Substitutions in a minibinder against a bacterial RES domain-containing protein

Our target was a bacterial RES domain-containing protein, with this sequence: MFRVFPWIRSARRRGPGHPLFTAPIQGAGRVDNPEHYPTVYASDSPAGAIAEAFGNHAIWSPQLLQGPPDLPGSVRALVALDAKKIEVLDLDDARELVRRELRPSAVVTRERAVTQRWALEAFREKRWGGVRWWSYYDPRWGSFGVWHWSNLHALEIAPLTPEHPALVEAASVLSRPWKDRCL

The starting binder, 93 residues long, was this: MSIYEQAKKALKQAENSTPPFYLYEFQAAMFEAVDKLPDDEAKEIFKKSKKKLKKAIKKFKDSGKLSEAQYQEHLRILKRIEYQFKYHLKYNK

Computed backbone of the complex, before any changes:
Amino acid sequence: MFRVFPWIRSARRRGPGHPLFTAPIQGAGRVDNPEHYPTVYASDSPAGAIAEAFGNHAIWSPQLLQGPPDLPGSVRALVALDAKKIEVLDLDDARELVRRELRPSAVVTRERAVTQRWALEAFREKRWGGVRWWSYYDPRWGSFGVWHWSNLHALEIAPLTPEHPALVEAASVLSRPWKDRCL
Amino acid sequence: MSIYEQAKKALKQAENSTPPFYLYEFQAAMFEAVDKLPDDEAKEIFKKSKKKLKKAIKKFKDSGKLSEAQYQEHLRILKRIEYQFKYHLKYNK
């Protein structure tokens, strides 16, 4: 799994600036249910992770690669995560959708109440460490919400740059222009 | 330095208009306590530390270092940390 996050090199394990940090205030995310479980978001590809992080911006710029103002000294970075100990419910499997009477349109909808409801139902089955669906930006990318994040392990971390191959790929796939690009 | 003393120092030094990093550090430290200590010891550390943090936040509000809105936001964050602590205790295995 891959995740884009605001990175601080000296961050405490699972503290602010760590790749496995879960902010106490969650609820805006597609599969967030903060009164039941914390959520870590990831993708099956580096480009997918970048699209999830930046896809809501119509124009991309080097300022996106800086950390958010509420996490001073952070930079946007890409982490590879070892998820071998995590079983996920795969909602890209038509048999799982039929079994749950869940339409594909309900999986990819922007309605958070719908997506958060099927995620809570998956959590309550008590056999899944997370859920997988396909990315809204490109269905070839798998998206994950993980609530057994203590079984995720950070591998290599790299700061994002404008020239990063996965960032170039994501920008191309989403047709995102760069503002103030150097020539 | 204890987790509580780290939080108290950070609160004393913090920008009150920005996210309270000391509460995020407190959450991370409580996850470490769950990972390293028996459940009863982790629960006792959390209970004592939460009480001390509530008192410190209240003192900062009463001294004018926090607005009422900032005070309520700190308490809301601390409540969410309690939910994540309880989740980690229950599902850390």

Let's begin with the site, which consisted mostly of target loops. The binder's helix 2 lay against the target's Arg12, Arg14 and Pro16, and reached Asp70. Helix 4 ran from the target's Pro24 and Ile25, past Glu35 and Pro38, to Phe123 and Trp147. All the structures and binding effects here were predicted by computer, not measured at the bench. Each design was built on the best one so far, which I'll call the reference, and ranked against it.

The first design carried N92M, in a binder loop where Asn92 only grazed the target's Ser150. In this variant, predicted binding was about as strong as in the reference. The methionine rested against the target's His148, Trp149 and Ser150, but the extra contact brought no evident benefit, and Asn92 stayed.

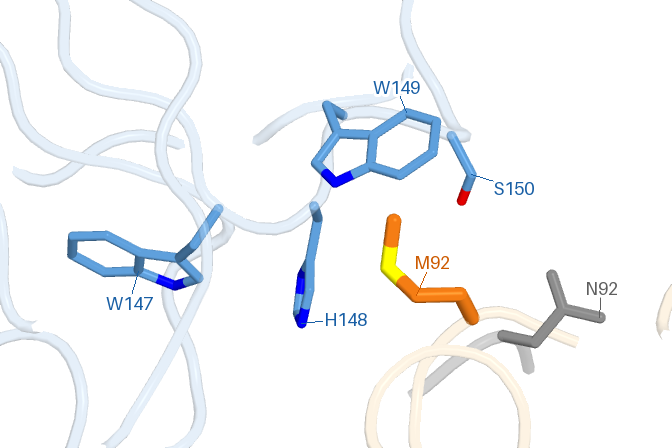
Here is N92M, old side chain in gray and new in orange, with the target's Trp147, His148, Trp149 and Ser150 in blue. Throughout, dashed lines are the polar contacts of just the one model drawn; a bond that most other predictions lack is treated as absent in the text.

Next came F31L in helix 2, where Phe31 lay against the target's Arg14 and Trp149. This design was flagged as probably tighter than the reference. Leucine kept both partners, so perhaps a smaller nonpolar side chain fitted between them more comfortably. Elsewhere, the binder's Gln6 gained a hydrogen bond to the target's Arg12. This became the reference.

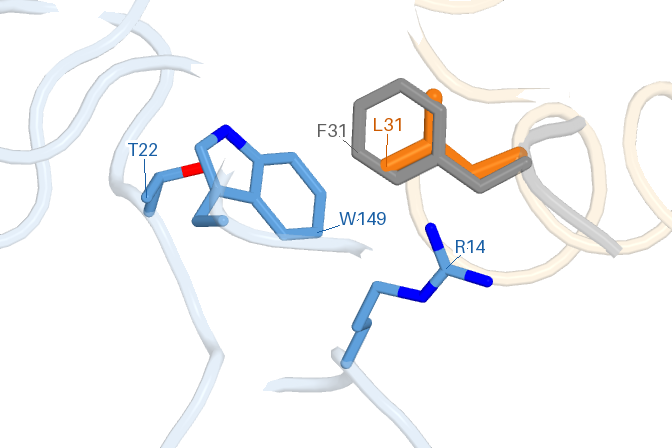
F31L is shown with the target's Arg14, Thr22 and Trp149.

On that background, N92M was tried again, with Asn92 now hydrogen-bonded to the target's Ser150. It seemed to leave predicted affinity about where it was. Methionine again met the target's His148, Trp149 and Ser150, possibly trading hydrogen bonding for packing of similar value. It was not kept.

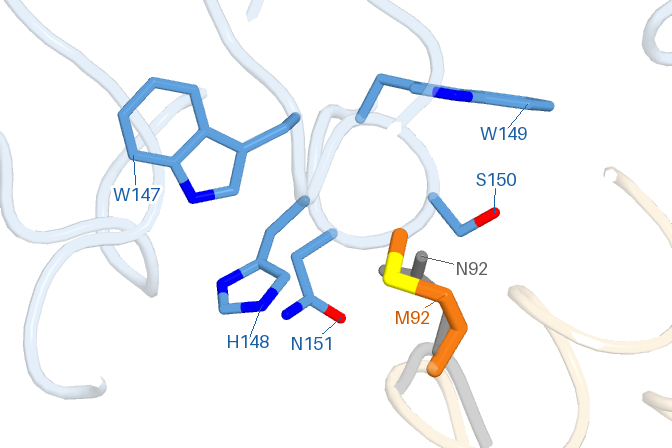
N92M appears beside the target's stretch from Trp147 to Asn151.

In helix 4, I77M replaced an isoleucine that touched the target's Pro24 and Ile25. Once it was in the sequence, computed affinity was lower. Methionine reached Ile25 but lost Pro24, which suggested that the compact, branched isoleucine matched this nonpolar patch better. Ile77 stayed.

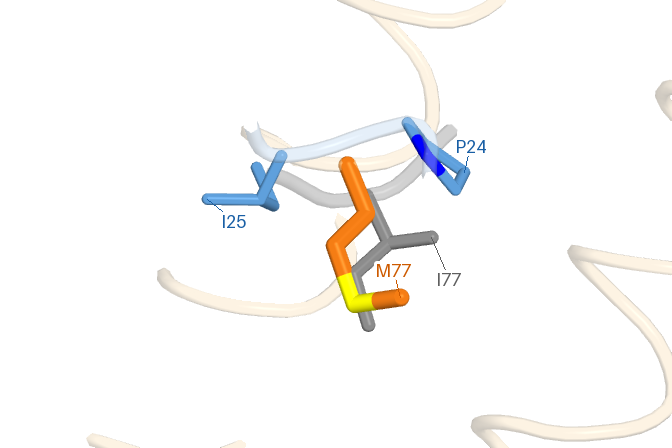
Here is I77M with the target's Pro24 and Ile25.

The next design paired D35N in helix 2 with H88N in helix 4. Asp35 had formed salt bridges with the target's Arg13 and Arg14, and His88 a hydrogen bond to that same Arg14. Together the substitutions left a binder predicted to be much weaker. It could not be placed reliably on the target, so I have no new contacts to describe. Removing a negative charge beside arginines was a plausible cost, but this design could not separate the substitutions, and both were dropped.

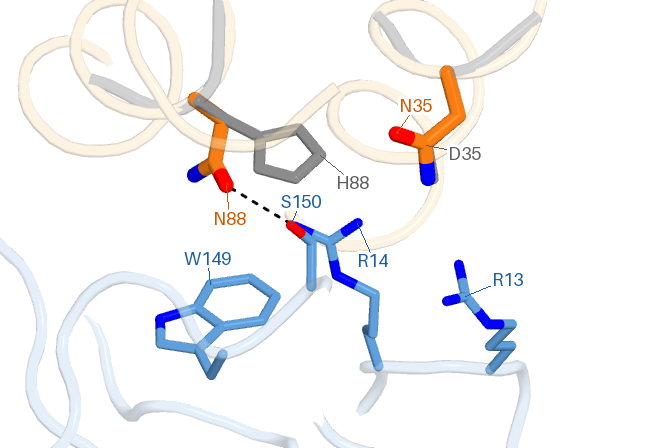
D35N and H88N are shown with the target's Arg13, Arg14, Trp149 and Ser150.

Then R80G removed a helix 4 side chain that leaned on the target's Pro24 and Ile25. In this variant, modelled binding was stronger than in the reference. You might not expect that, since glycine usually destabilizes a helix, and here it hardly reached Pro24. But the binder's Tyr24 gained a hydrogen bond to the target's Asp70, and its Tyr83 met the target's Pro34. Losing the bulky arginine may have let the surfaces settle together. This became the reference.

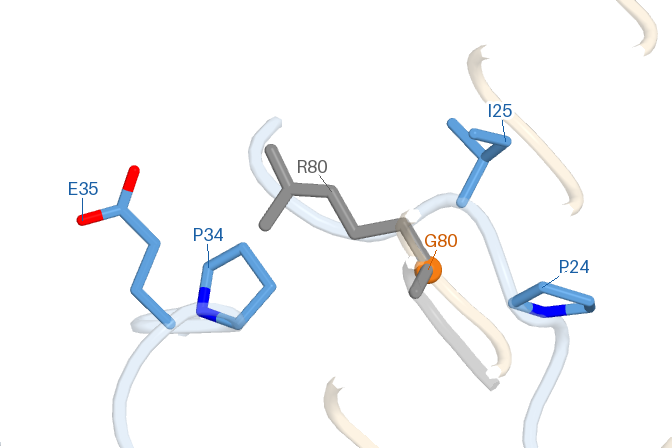
R80G appears with the target's Pro24, Ile25, Pro34 and Glu35.

Another pair followed, A29V in helix 2 and E73K in helix 4. Ala29 had only brushed the target's Arg12, and Glu73 had no lasting contact with the target. The prediction flagged this design as probably far tighter. Val29 pressed against Arg12, while Lys73 formed a salt bridge with the target's Asp70. Fuller packing and a complementary charge could each have helped, though neither was tested alone. Both were carried into the new reference.

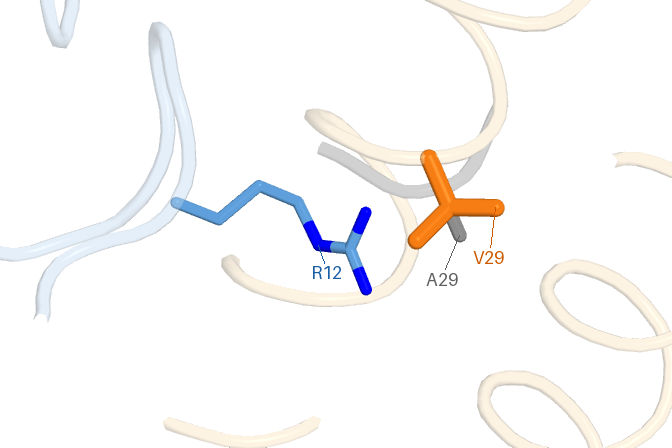
Here is A29V beside the target's Arg12.

R76E reversed a charge in helix 4, where Arg76 rested on the target's Ile25. It appeared to leave predicted affinity much lower. Glutamate still touched Ile25, so the contacts did not explain the drop. One possibility was that an acid suited this helix poorly, given that it faced the target's Asp70 and Glu35. Arg76 stayed.

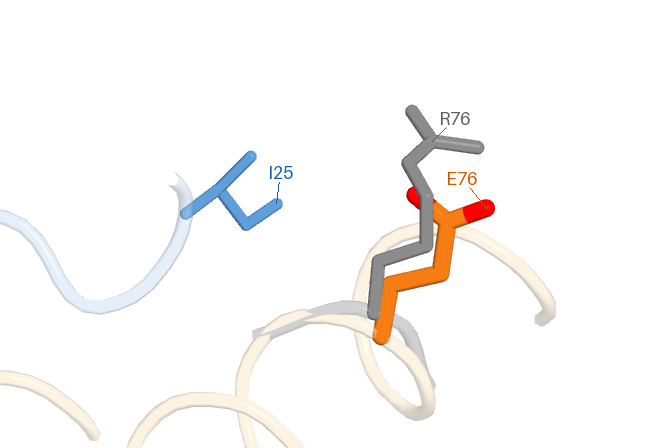
R76E is shown with the target's Ile25.

Over in helix 1, Q6F replaced the glutamine that hydrogen-bonded to the target's Arg12. With it in place, expected affinity was far lower. The ring lay against Arg12 but had no oxygen to accept that hydrogen bond, and packing was apparently a poor substitute. Gln6 was retained.

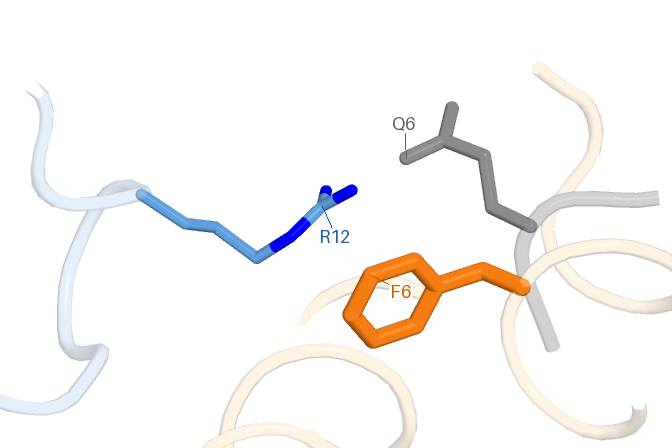
Q6F appears next to the target's Arg12.

Back in helix 4 came Y87E. Tyr87 sat among the target's Tyr37, Pro38, Phe123 and Trp147, and hydrogen-bonded to the backbone of that tryptophan. The substitution left a much weaker binder in the prediction. Of those partners, glutamate kept only Pro38. A short, charged side chain presumably could not fill this aromatic pocket, and the reference stood.

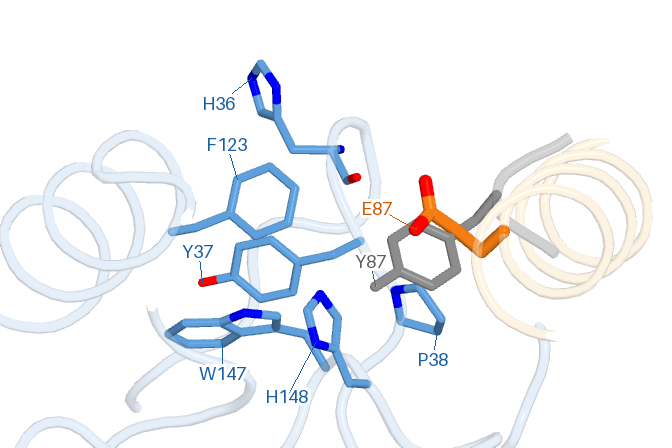
Here is Y87E with target residues including Tyr37, Pro38, Phe123 and Trp147.

E25V changed a helix 2 glutamate that formed a salt bridge with the target's Arg12 and touched its Pro16. In this variant, computed binding was about as strong as before. Valine gave up the salt bridge but kept Pro16. Perhaps the bridge was dispensable because the binder's Glu32 also paired with Arg12. The reference was unchanged.

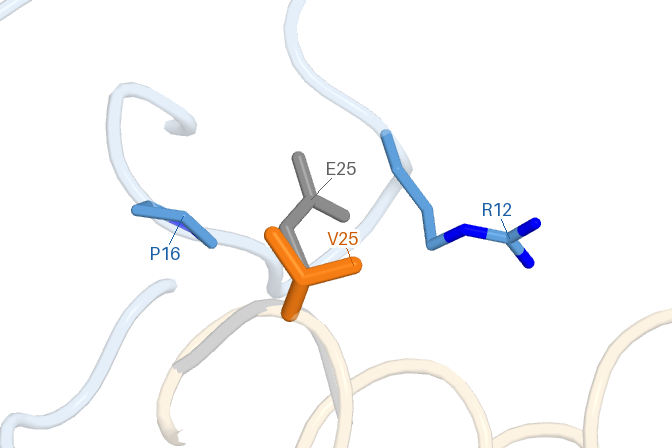
E25V is shown with the target's Arg12 and Pro16.

P20R and Y24M came together, early in helix 2. Pro20 had skimmed the target's Asp70, while Tyr24 hydrogen-bonded to it and lay against the target's Pro16, Phe21 and Pro24. This design was flagged as probably far looser. Arg20 gained a salt bridge with Asp70, and Met24 kept the nonpolar partners but lost the hydrogen bond. The cost might have come from losing the ring, or from losing a proline that shaped the start of the helix. Neither substitution was kept.

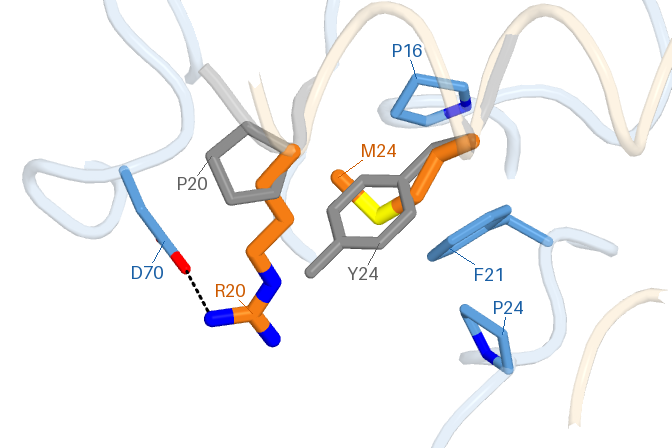
P20R and Y24M appear with the target's Pro16, Phe21, Pro24 and Asp70.

The next design combined Y24F, at that same tyrosine, with H88N. By now the binder's His88 made only glancing contact with the target's Arg14 and Trp149. The pair seemed to leave modelled affinity far lower. Phe24 lost the hydrogen bond but kept the ring's packing and added the target's Leu71, while Asn88 hydrogen-bonded to Arg14. Those contacts offered no clear reason for so large a fall, and the pair was set aside.

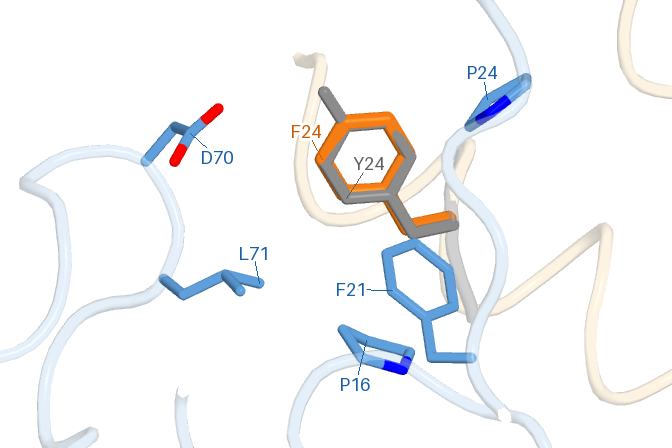
Here is Y24F with the target's Pro16, Phe21, Pro24, Asp70 and Leu71.

L31K took us back to the binder's leucine between the target's Arg14 and Trp149. Once lysine was there, predicted affinity was much lower. It still touched Arg14 and hydrogen-bonded to the target's Thr22, but it lost Trp149. Giving up nonpolar packing while placing a positive charge beside an arginine was the likely trouble. Leu31 stayed.

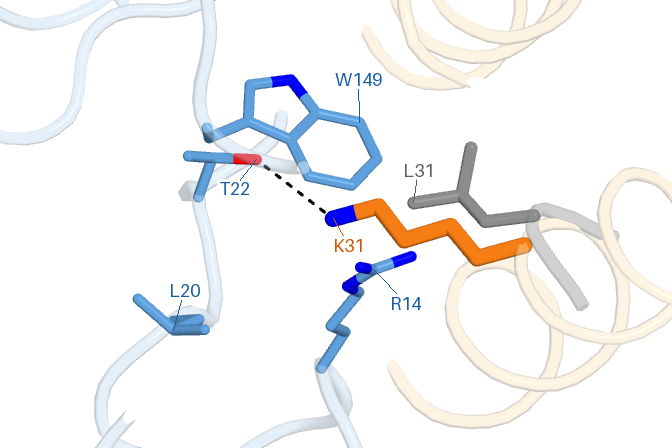
L31K is shown with the target's Arg14, Leu20, Thr22 and Trp149.

Y91F removed the hydroxyl from a helix 4 tyrosine that leaned on the target's Phe123. It left a binder predicted to be about equally good. Phenylalanine held the same contact, which suggested that the hydroxyl contributed little. The reference kept Tyr91.

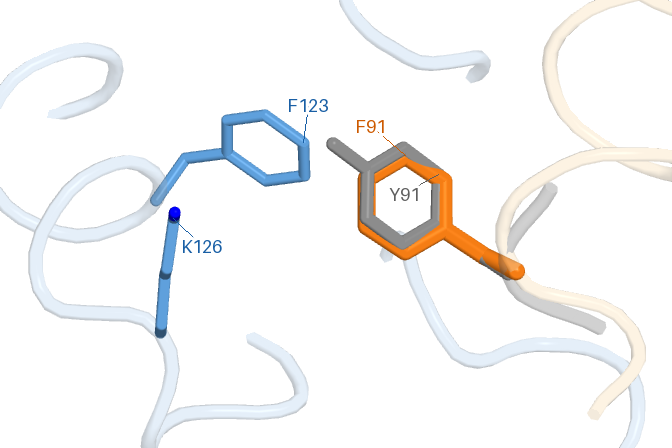
Y91F appears with the target's Phe123 and Lys126.

Then Y24F was tried alone, at the tyrosine that touched the target's Pro16, Phe21 and Pro24 and hydrogen-bonded to its Asp70. In this variant, predicted binding was about as strong as in the reference, which stayed in place. The ring kept its packing and added the target's Leu71, so the hydrogen bond looked dispensable. That pointed to H88N, alone or in combination, as the likely problem in the earlier pairing with Y24F. It also cautioned against blaming D35N for the other design that contained H88N.

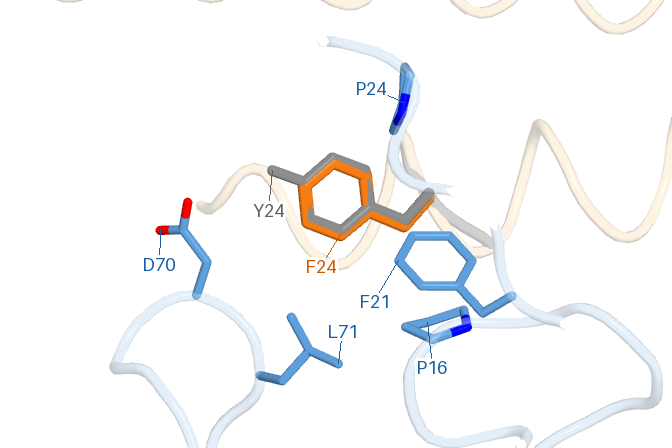
Y24F is shown among the target's Pro16, Phe21, Pro24, Asp70 and Leu71.

The best design overall carried A29V, F31L, E73K and R80G. It was predicted to bind far better than the start, with a confidently modelled interface, and this was its sequence: MSIYEQAKKALKQAENSTPPFYLYEFQAVMLEAVDKLPDDEAKEIFKKSKKKLKKAIKKFKDSGKLSEAQYQKHLRILKGIEYQFKYHLKYNK

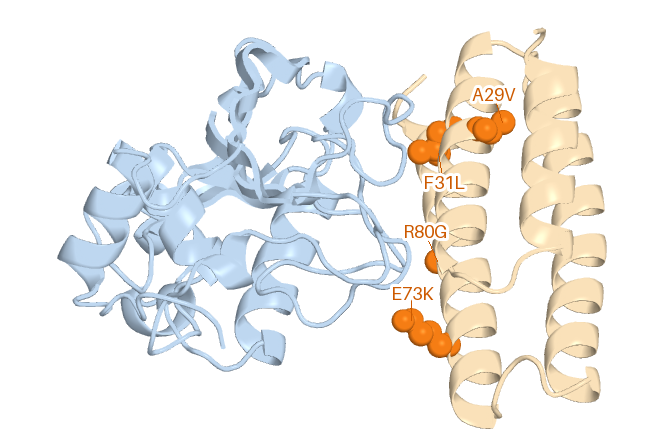
Here is the whole final complex, target in pale blue and binder in pale orange, with the side chains that differ from the start as orange spheres.

So what did this target want from a binder? Around its Arg12 and Arg14, the predictions favored a hydrogen-bonding glutamine at binder position 6 and a modest nonpolar side chain at 31, with leucine ahead of phenylalanine and far ahead of lysine. The binder's Glu32 and Asp35 supplied opposing charges, though neither was tested alone. Valine at 29 and lysine at 73 were favored as a pair. Along helix 4, the predictions preferred arginine at 76, branched isoleucine at 77, glycine over arginine at 80, and tyrosine in the aromatic pocket at 87.

They tolerated either tyrosine or phenylalanine at 24 and 91, valine at 25 and methionine at 92. They argued against glutamate at 76 or 87, lysine at 31, phenylalanine at 6, methionine at 77, the combination of P20R and Y24M, and probably asparagine in place of the binder's His88.